# Nanobody design against the FAD assembly factor SdhE

Target, SdhE from Rhodobacterales: MSEPREIRLKRLRLRAWHRGIKEMDLILGGWADRNLSDATDADLDAFEAVMAEADHDLYQWISGQAEAPSELSAMVDRIGADMRPTLGRGA

Starting nanobody, numbered sequentially along the chain: EVQLVESGGGLVQAGGSLGLSCSASGLTSSDYNMGWYRQAPGKQREFVARILSGGMTFYADTVKGRFTISRDNAKNTVYLQMNSLKPEDTAVYYCSSGLLLRPLYWGQGTLVTVSS

Modelled complex:
Amino acid sequence: MSEPREIRLKRLRLRAWHRGIKEMDLILGGWADRNLSDATDADLDAFEAVMAEADHDLYQWISGQAEAPSELSAMVDRIGADMRPTLGRGA
Amino acid sequence: EVQLVESGGGLVQAGGSLGLSCSASGLTSSDYNMGWYRQAPGKQREFVARILSGGMTFYADTVKGRFTISRDNAKNTVYLQMNSLKPEDTAVYYCSSGLLLRPLYWGQGTLVTVSS
Repeated sequence: MSEPREIRLKRLRLRAWHRGIKEMDLILGGWADRNLSDATDADLDAFEAVMAEADHDLYQWISGQAEAPSELSAMVDRIGADMRPTLGRGA
Repeated sequence: EVQLVESGGGLVQAGGSLGLSCSASGLTSSDYNMGWYRQAPGKQREFVARILSGGMTFYADTVKGRFTISRDNAKNTVYLQMNSLKPEDTAVYYCSSGLLLRPLYWGQGTLVTVSS
């Protein structure tokens, strides 16, 4: 039910980095490393819902190839925007 | 220096098949996502297919079921098998590579012409 926040953050970060696909590890794990410590509970809930989806779908949504479901689109857009272009990155 | 060199383009009849290759140097293709884009005269370059470093593949809707992307890591080469070709598939085909979401490197392209 209610999980201590510190434990939740560690669990979510672990799940984000262990997708088993290099690109998804970097996208989701990178986002978690940059954003989870300051996230609201609502943000954690949204991120957890995104991580429950299949990686093939997530990659298509985050890259913009396909439209995410409306209930996930805000978090998907945040993840995609966080990966958006810096020199030398594939965002 | 990274180089991507496409080969296999040419003239083919509608309904026919053609295989493209992309030789990579200056990078290990298994560490990158690799892809194919195409550009018809007077149009914007469009996504065709992508293969992620782990082997997951993606296709534009217009080519699903007809085109197959694959990779041979031993040869540092990416392939695009094109079947059931249509005149609308006529374009310069570009090989690409990137780390996450967008291409970083491009080949110079190979022309595919599909005649009716």

All structures and binding effects here are computed and would need to be confirmed by experiment.

## Trial 1: L100F

L100F, in CDR3, is predicted to diminish binding greatly. Leucine lies against target E23 and L26, whereas phenylalanine meets target I27, which binder L101 no longer touches. The backbone hydrogen bond to target Y59 survives, so the larger ring probably just fits this helical surface poorly. The starting design remains the parent.

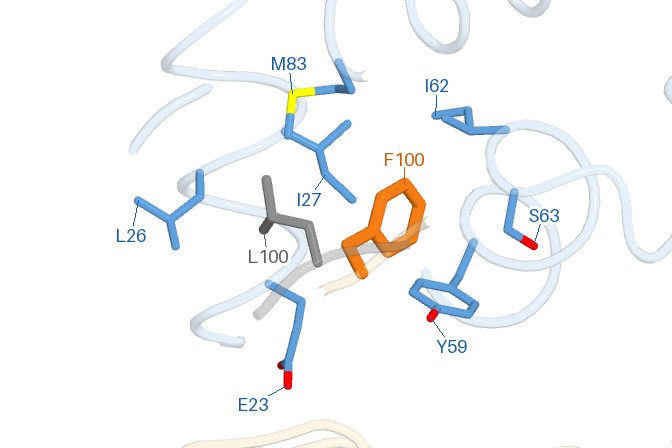
L100F near target E23, L26, I27 and Y59, with the old side chain gray, the new one orange and target residues blue. Only one of the repeated predictions is pictured each time, with dashes for its possible hydrogen bonds; only those that persist from model to model count as bonds in the text.

## Trial 2: F58L

With F58L, in CDR2, predicted binding is much weaker. Leucine reaches the same target residues as phenylalanine, H56, Y59 and Q60, but the backbone of binder Y59 loses its hydrogen bond to target Q65. A flat ring may cover this stretch of helix better than a branched chain does.

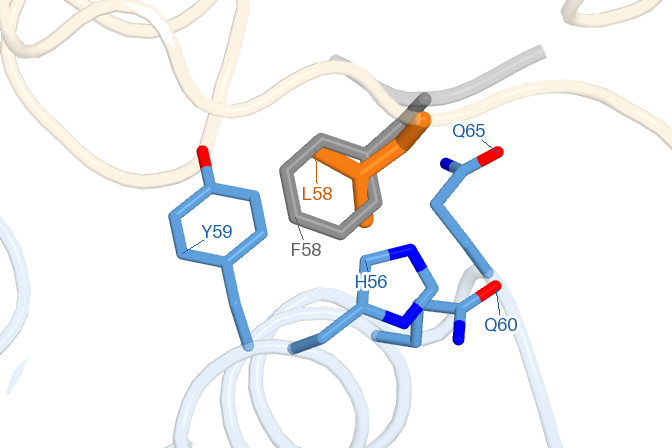
F58L beside target H56, Y59, Q60 and Q65.

## Trial 3: M56R

M56R, in CDR2, is computed to be highly unfavorable. Methionine rests against target I21, D55 and H56, while the arginine variant cannot be placed reliably on the target. Although D55 offers an opposite charge, the site may need the nonpolar contact that methionine supplies.

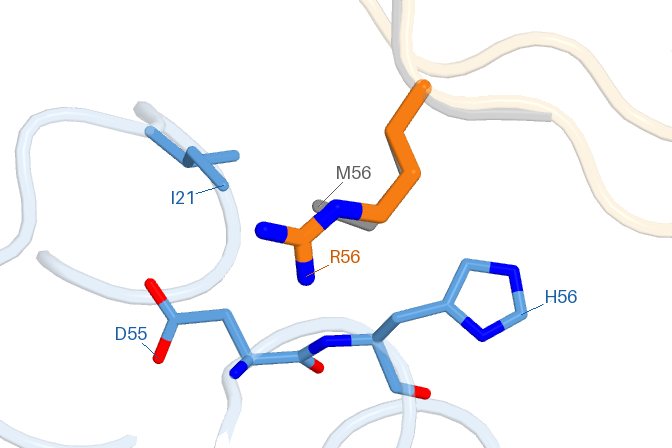
M56R, overlaid on the parent's pose, near target I21, D55 and H56.

## Trial 4: L101I

L101I, in CDR3, is predicted to boost binding. Isoleucine keeps leucine's contacts with target I27, Y59, I62 and S63 and adds M83, while binder L100 gains contact with target I27. Moving the branch closer to the backbone appears to fit this largely hydrophobic patch more snugly. This variant becomes the parent.

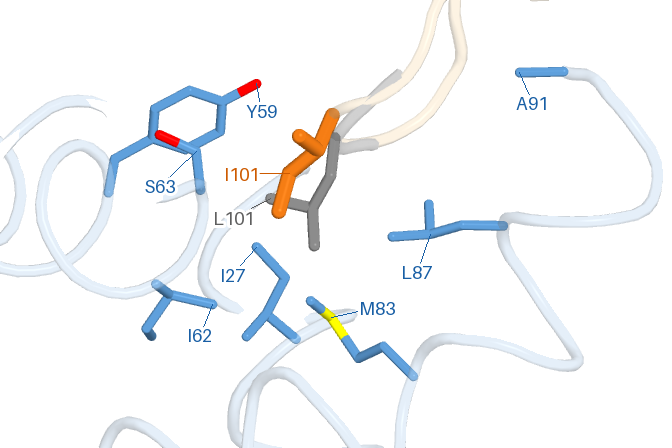
L101I among target I27, Y59, I62, S63 and M83.

## Trial 5: F58W

Predicted affinity is far lower with F58W. Tryptophan retains phenylalanine's contacts, reaches target Q65 and hydrogen-bonds to the backbone of target H56. Binder R50 also bonds to Q65, but binder Y59 stops doing so; binder M56 loses target D55, and binder I101 loses target Y59. The bulkier ring may unsettle its neighbors.

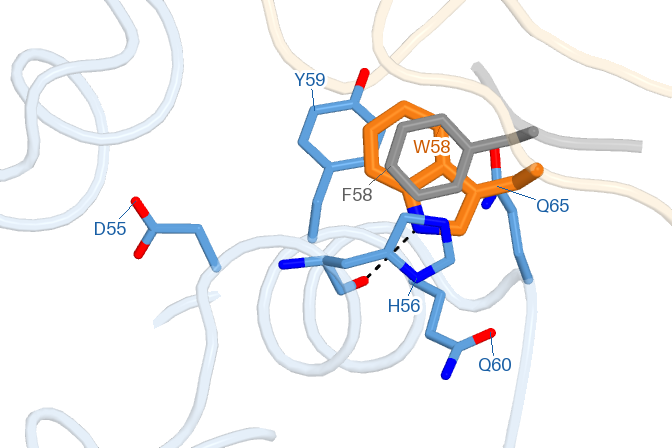
F58W with target D55, H56, Y59, Q60 and Q65.

## Trial 6: F58I

The F58I variant is predicted to bind worse. Isoleucine still touches target H56, Y59 and Q60, and the bond from binder Y59 to target Q65 again disappears. The penalty is milder than with leucine, for reasons the contacts do not reveal.

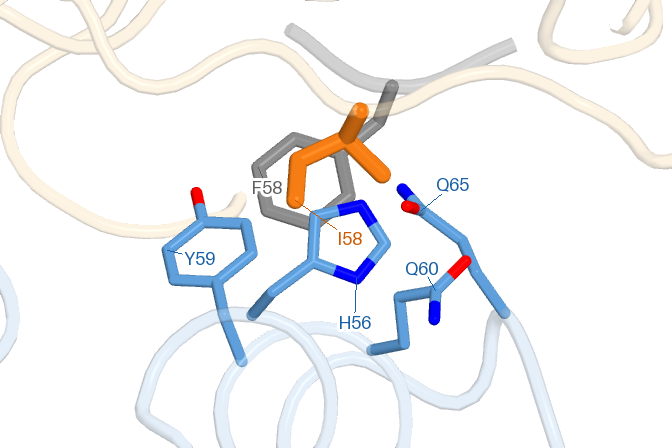
F58I next to target H56, Y59, Q60 and Q65.

## Trial 7: S53Y

S53Y, in CDR2, makes predicted binding much weaker. Serine hydrogen-bonds to target E23 through both backbone and side chain; tyrosine keeps only the backbone bond. Binder Y59, L100 and L104 also lose their links to target Q65, I27 and G90, respectively. A short side chain seems better placed to meet the carboxylate.

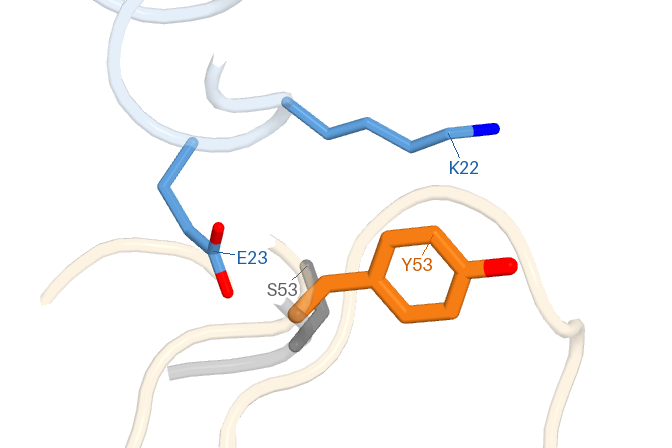
S53Y near target K22 and E23.

## Trial 8: F58N

F58N is predicted to diminish binding sharply. Phenylalanine covers target H56, Y59 and Q60, but with asparagine no dependable binding arrangement emerges. A small polar amide probably cannot stand in for the ring's broad nonpolar face.

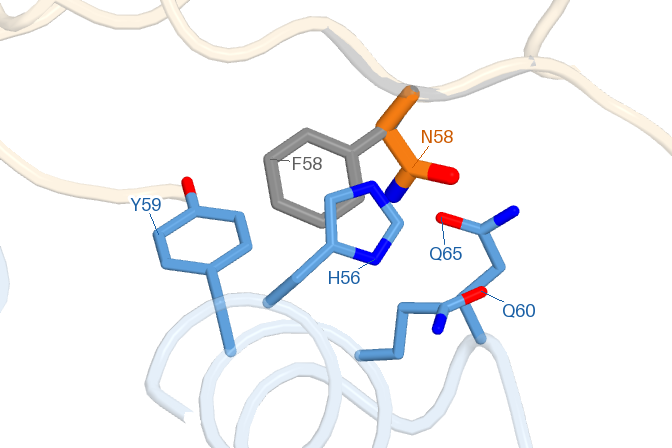
F58N, superimposed on the parent's pose, near target H56, Y59, Q60 and Q65.

## Trial 9: S53R

For S53R, predicted affinity is much lower. Arginine trades serine's side-chain hydrogen bond for a salt bridge with target E23 and also touches target K22, while binder N33 gains a bond to E23. Yet binder M56, Y59 and L104 lose their links to target D55, Q65 and G90, respectively. As with tyrosine, extra size may cost more than the new contacts return.

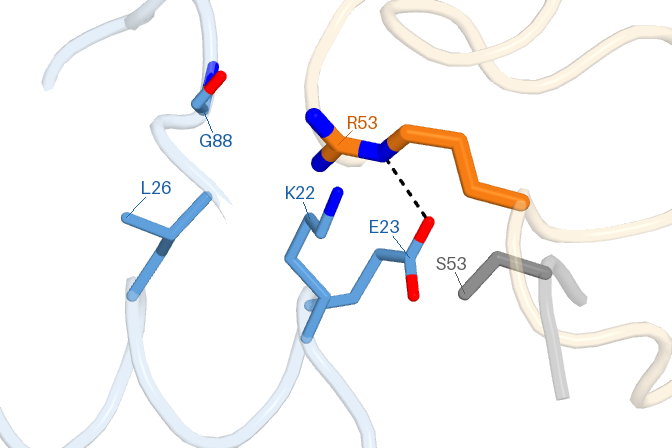
S53R with target K22, E23 and L26.

## Trial 10: F58M

The F58M variant is predicted to bind far worse. Methionine keeps phenylalanine's contacts with target Y59 and Q60 but misses H56, and binder Y59 loses its bond to target Q65. Hydrophobicity alone appears insufficient here.

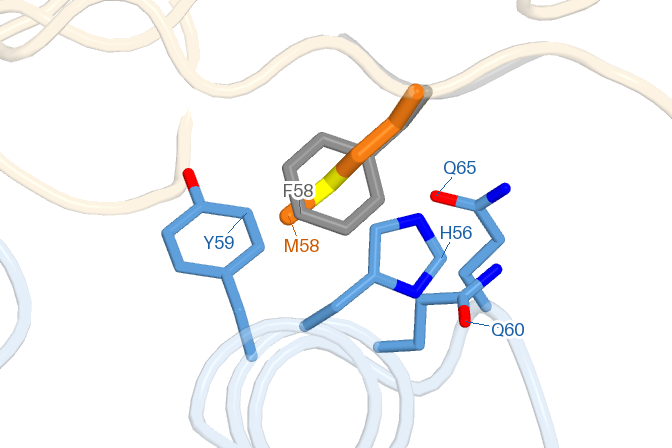
F58M alongside target H56, Y59, Q60 and Q65.

## Trial 11: L100S

L100S is computed to be strongly unfavorable. In the parent, leucine contacts target E23, L26, I27 and L87; the serine variant has no well-defined placement. Together with the phenylalanine result, this suggests a need for a nonpolar side chain of intermediate size.

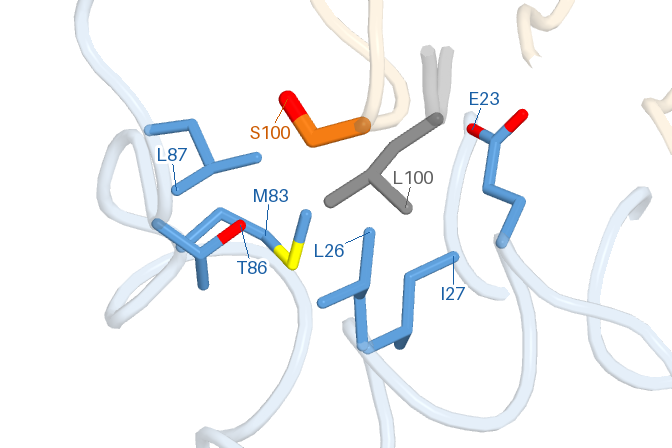
L100S near target E23, L26, I27 and L87.

## Trial 12: P103F

Predicted binding is far weaker with P103F, in CDR3. Neither residue touches the target consistently, so the effect is probably indirect. Binder L100 and I101 both lose target I27, and binder Y59 loses its bond to target Q65. New links, from binder G54 to target E23 and binder I101 to target R84, do not compensate. Proline's rigid ring may hold the loop in shape.

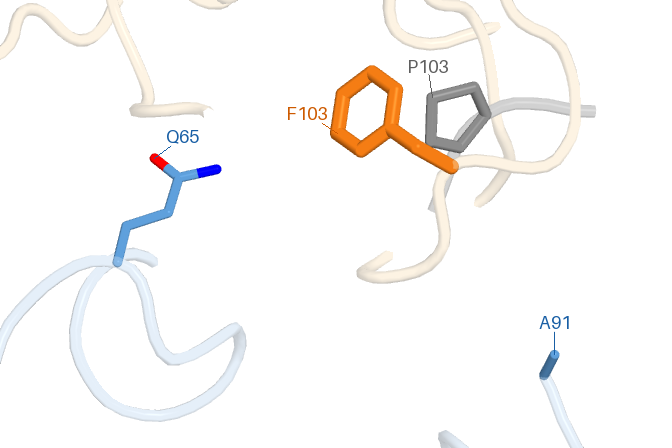
P103F with target Q65 and A91.

## Trial 13: Y32L

Y32L, in CDR1, is predicted to diminish binding. Tyrosine only grazes target E23, and leucine makes no lasting target contact. Binder L100 and I101 lose target I27, and binder L104 loses target G90, suggesting that the tyrosine helps support CDR3.

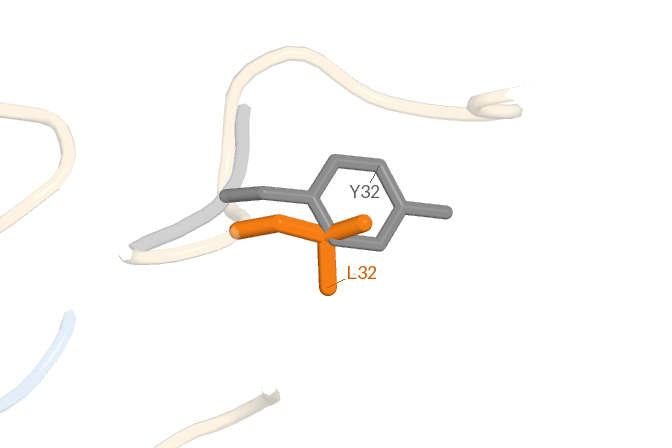
Y32L, with no target residue near enough to be shown.

## Trial 14: D31N

With D31N, in CDR1, predicted affinity is lower. The aspartate residue hydrogen-bonds to target K22 through its backbone, whereas asparagine merely rests against K22 and L26. Binder L104 also loses target G90. Removing a negative charge near the lysine may contribute, although no salt bridge is seen.

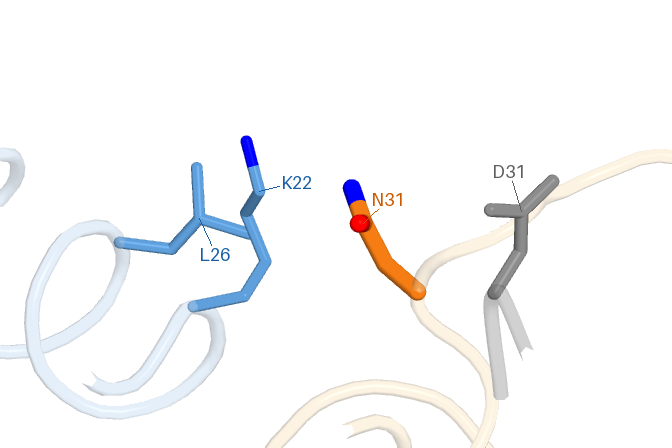
D31N beside target K22 and L26.

## Trial 15: N33V

The N33V variant, altered in CDR1, is predicted to bind better. Asparagine only brushes target E23 and Y59, while valine sits firmly against E23, plausibly filling space beside its carbon chain. Binder R50 gains a hydrogen bond to target Q65, though binder L100 and L104 lose target I27 and G90, respectively. This variant, which also carries L101I, becomes the parent.

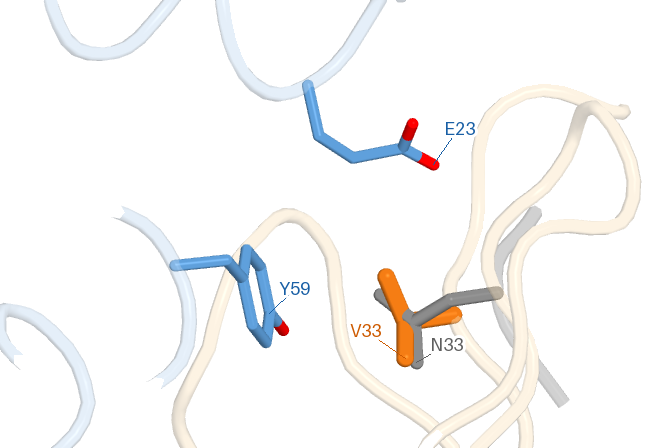
N33V near target E23 and Y59.

## Trial 16: M56T

M56T makes predicted binding weaker. Methionine lies against target I21 and H56, which the shorter threonine scarcely reaches. Taken with arginine's result, this points to a need for both length and nonpolar character.

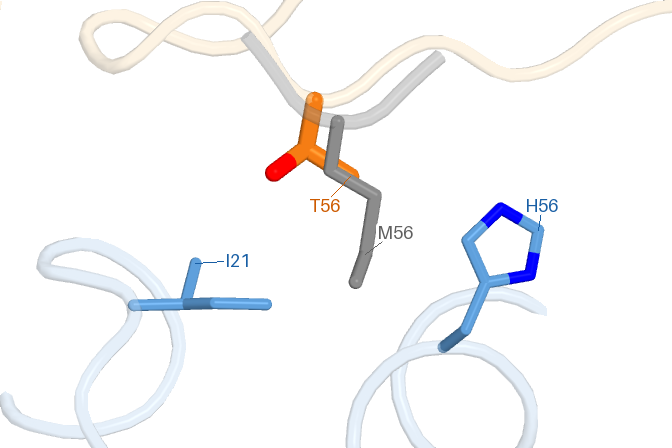
M56T with target I21 and H56.

## Trial 17: F58Y

F58Y is computed to be very unfavorable. Tyrosine preserves the contacts with target H56, Y59 and Q60 and adds a hydrogen bond to the H56 backbone, so the contacts do not explain the loss. Tryptophan makes that bond too, and in neither case does it yield a net predicted gain.

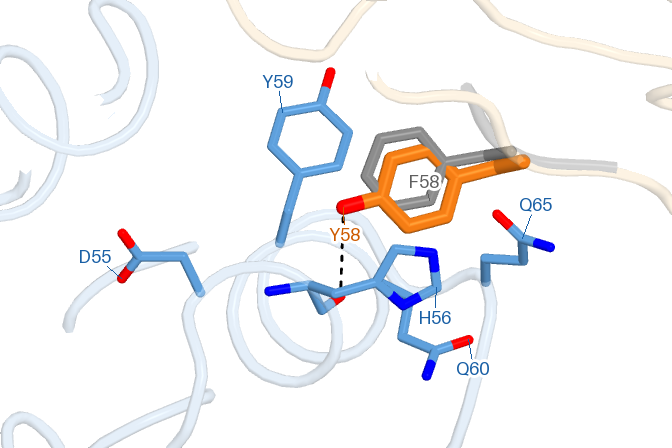
F58Y among target D55, H56, Y59, Q60 and Q65.

## Trial 18: L52F

L52F, in CDR2, is predicted to diminish binding greatly. Both side chains contact target E23 and Y59, leaving no obvious cause. The space between them may be matched to leucine's shape.

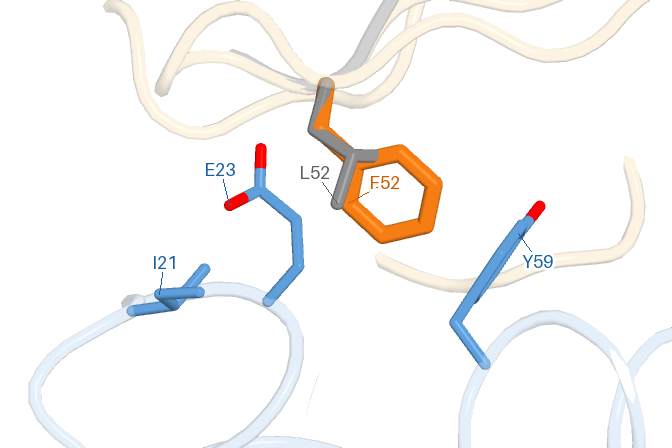
L52F near target I21, E23 and Y59.

## Trial 19: L52I

Predicted affinity is far lower with L52I. Isoleucine retains leucine's contacts with target E23 and Y59, but binder I101 loses target I27. Since the two side chains are isomers, shape probably matters more than volume. The same exchange that helps at position 101 hurts here.

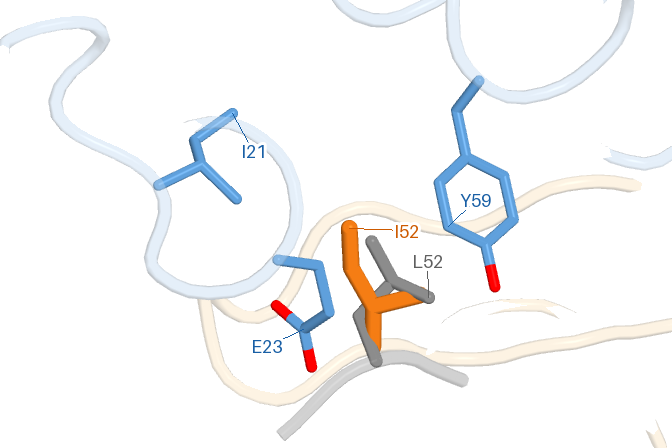
L52I next to target I21, E23 and Y59.

## The final design

The best design is L101I+N33V. It is predicted to bind better than the starting nanobody, and its interface is modelled with confidence.

Final sequence: EVQLVESGGGLVQAGGSLGLSCSASGLTSSDYVMGWYRQAPGKQREFVARILSGGMTFYADTVKGRFTISRDNAKNTVYLQMNSLKPEDTAVYYCSSGLLIRPLYWGQGTLVTVSS

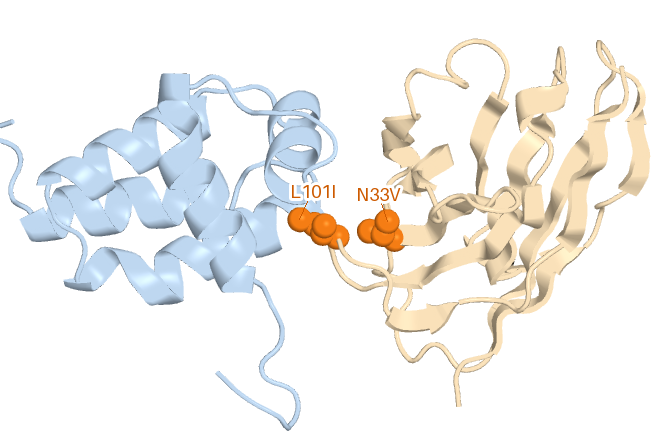
The final complex, with the target pale blue, the binder pale orange and the replaced side chains as orange spheres.

## What this target wants from a binder

The predictions favor an interface carried by CDR2 and CDR3, with closely fitted nonpolar side chains against the target's helices. In CDR3, they favor leucine at 100, against target E23, L26 and M83, and isoleucine at 101, against target I27, Y59, I62 and S63. In CDR2, they favor leucine at 52 against target E23 and Y59, methionine at 56 against target I21 and H56, and phenylalanine at 58 across target H56, Y59 and Q60.

Target E23 is best served by a small hydrogen-bonding serine at binder position 53 and a compact valine at 33, while target K22 suits aspartate at 31. Binder P103 and Y32 appear worth keeping for loop support.

The predictions disfavor bulky side chains at 52, 53 and 100, short polar ones at 56, 58 and 100, arginine at 56, and every tested substitute for F58. An added hydrogen bond or salt bridge is not enough to raise predicted affinity; the side chain apparently has to fit its site as well.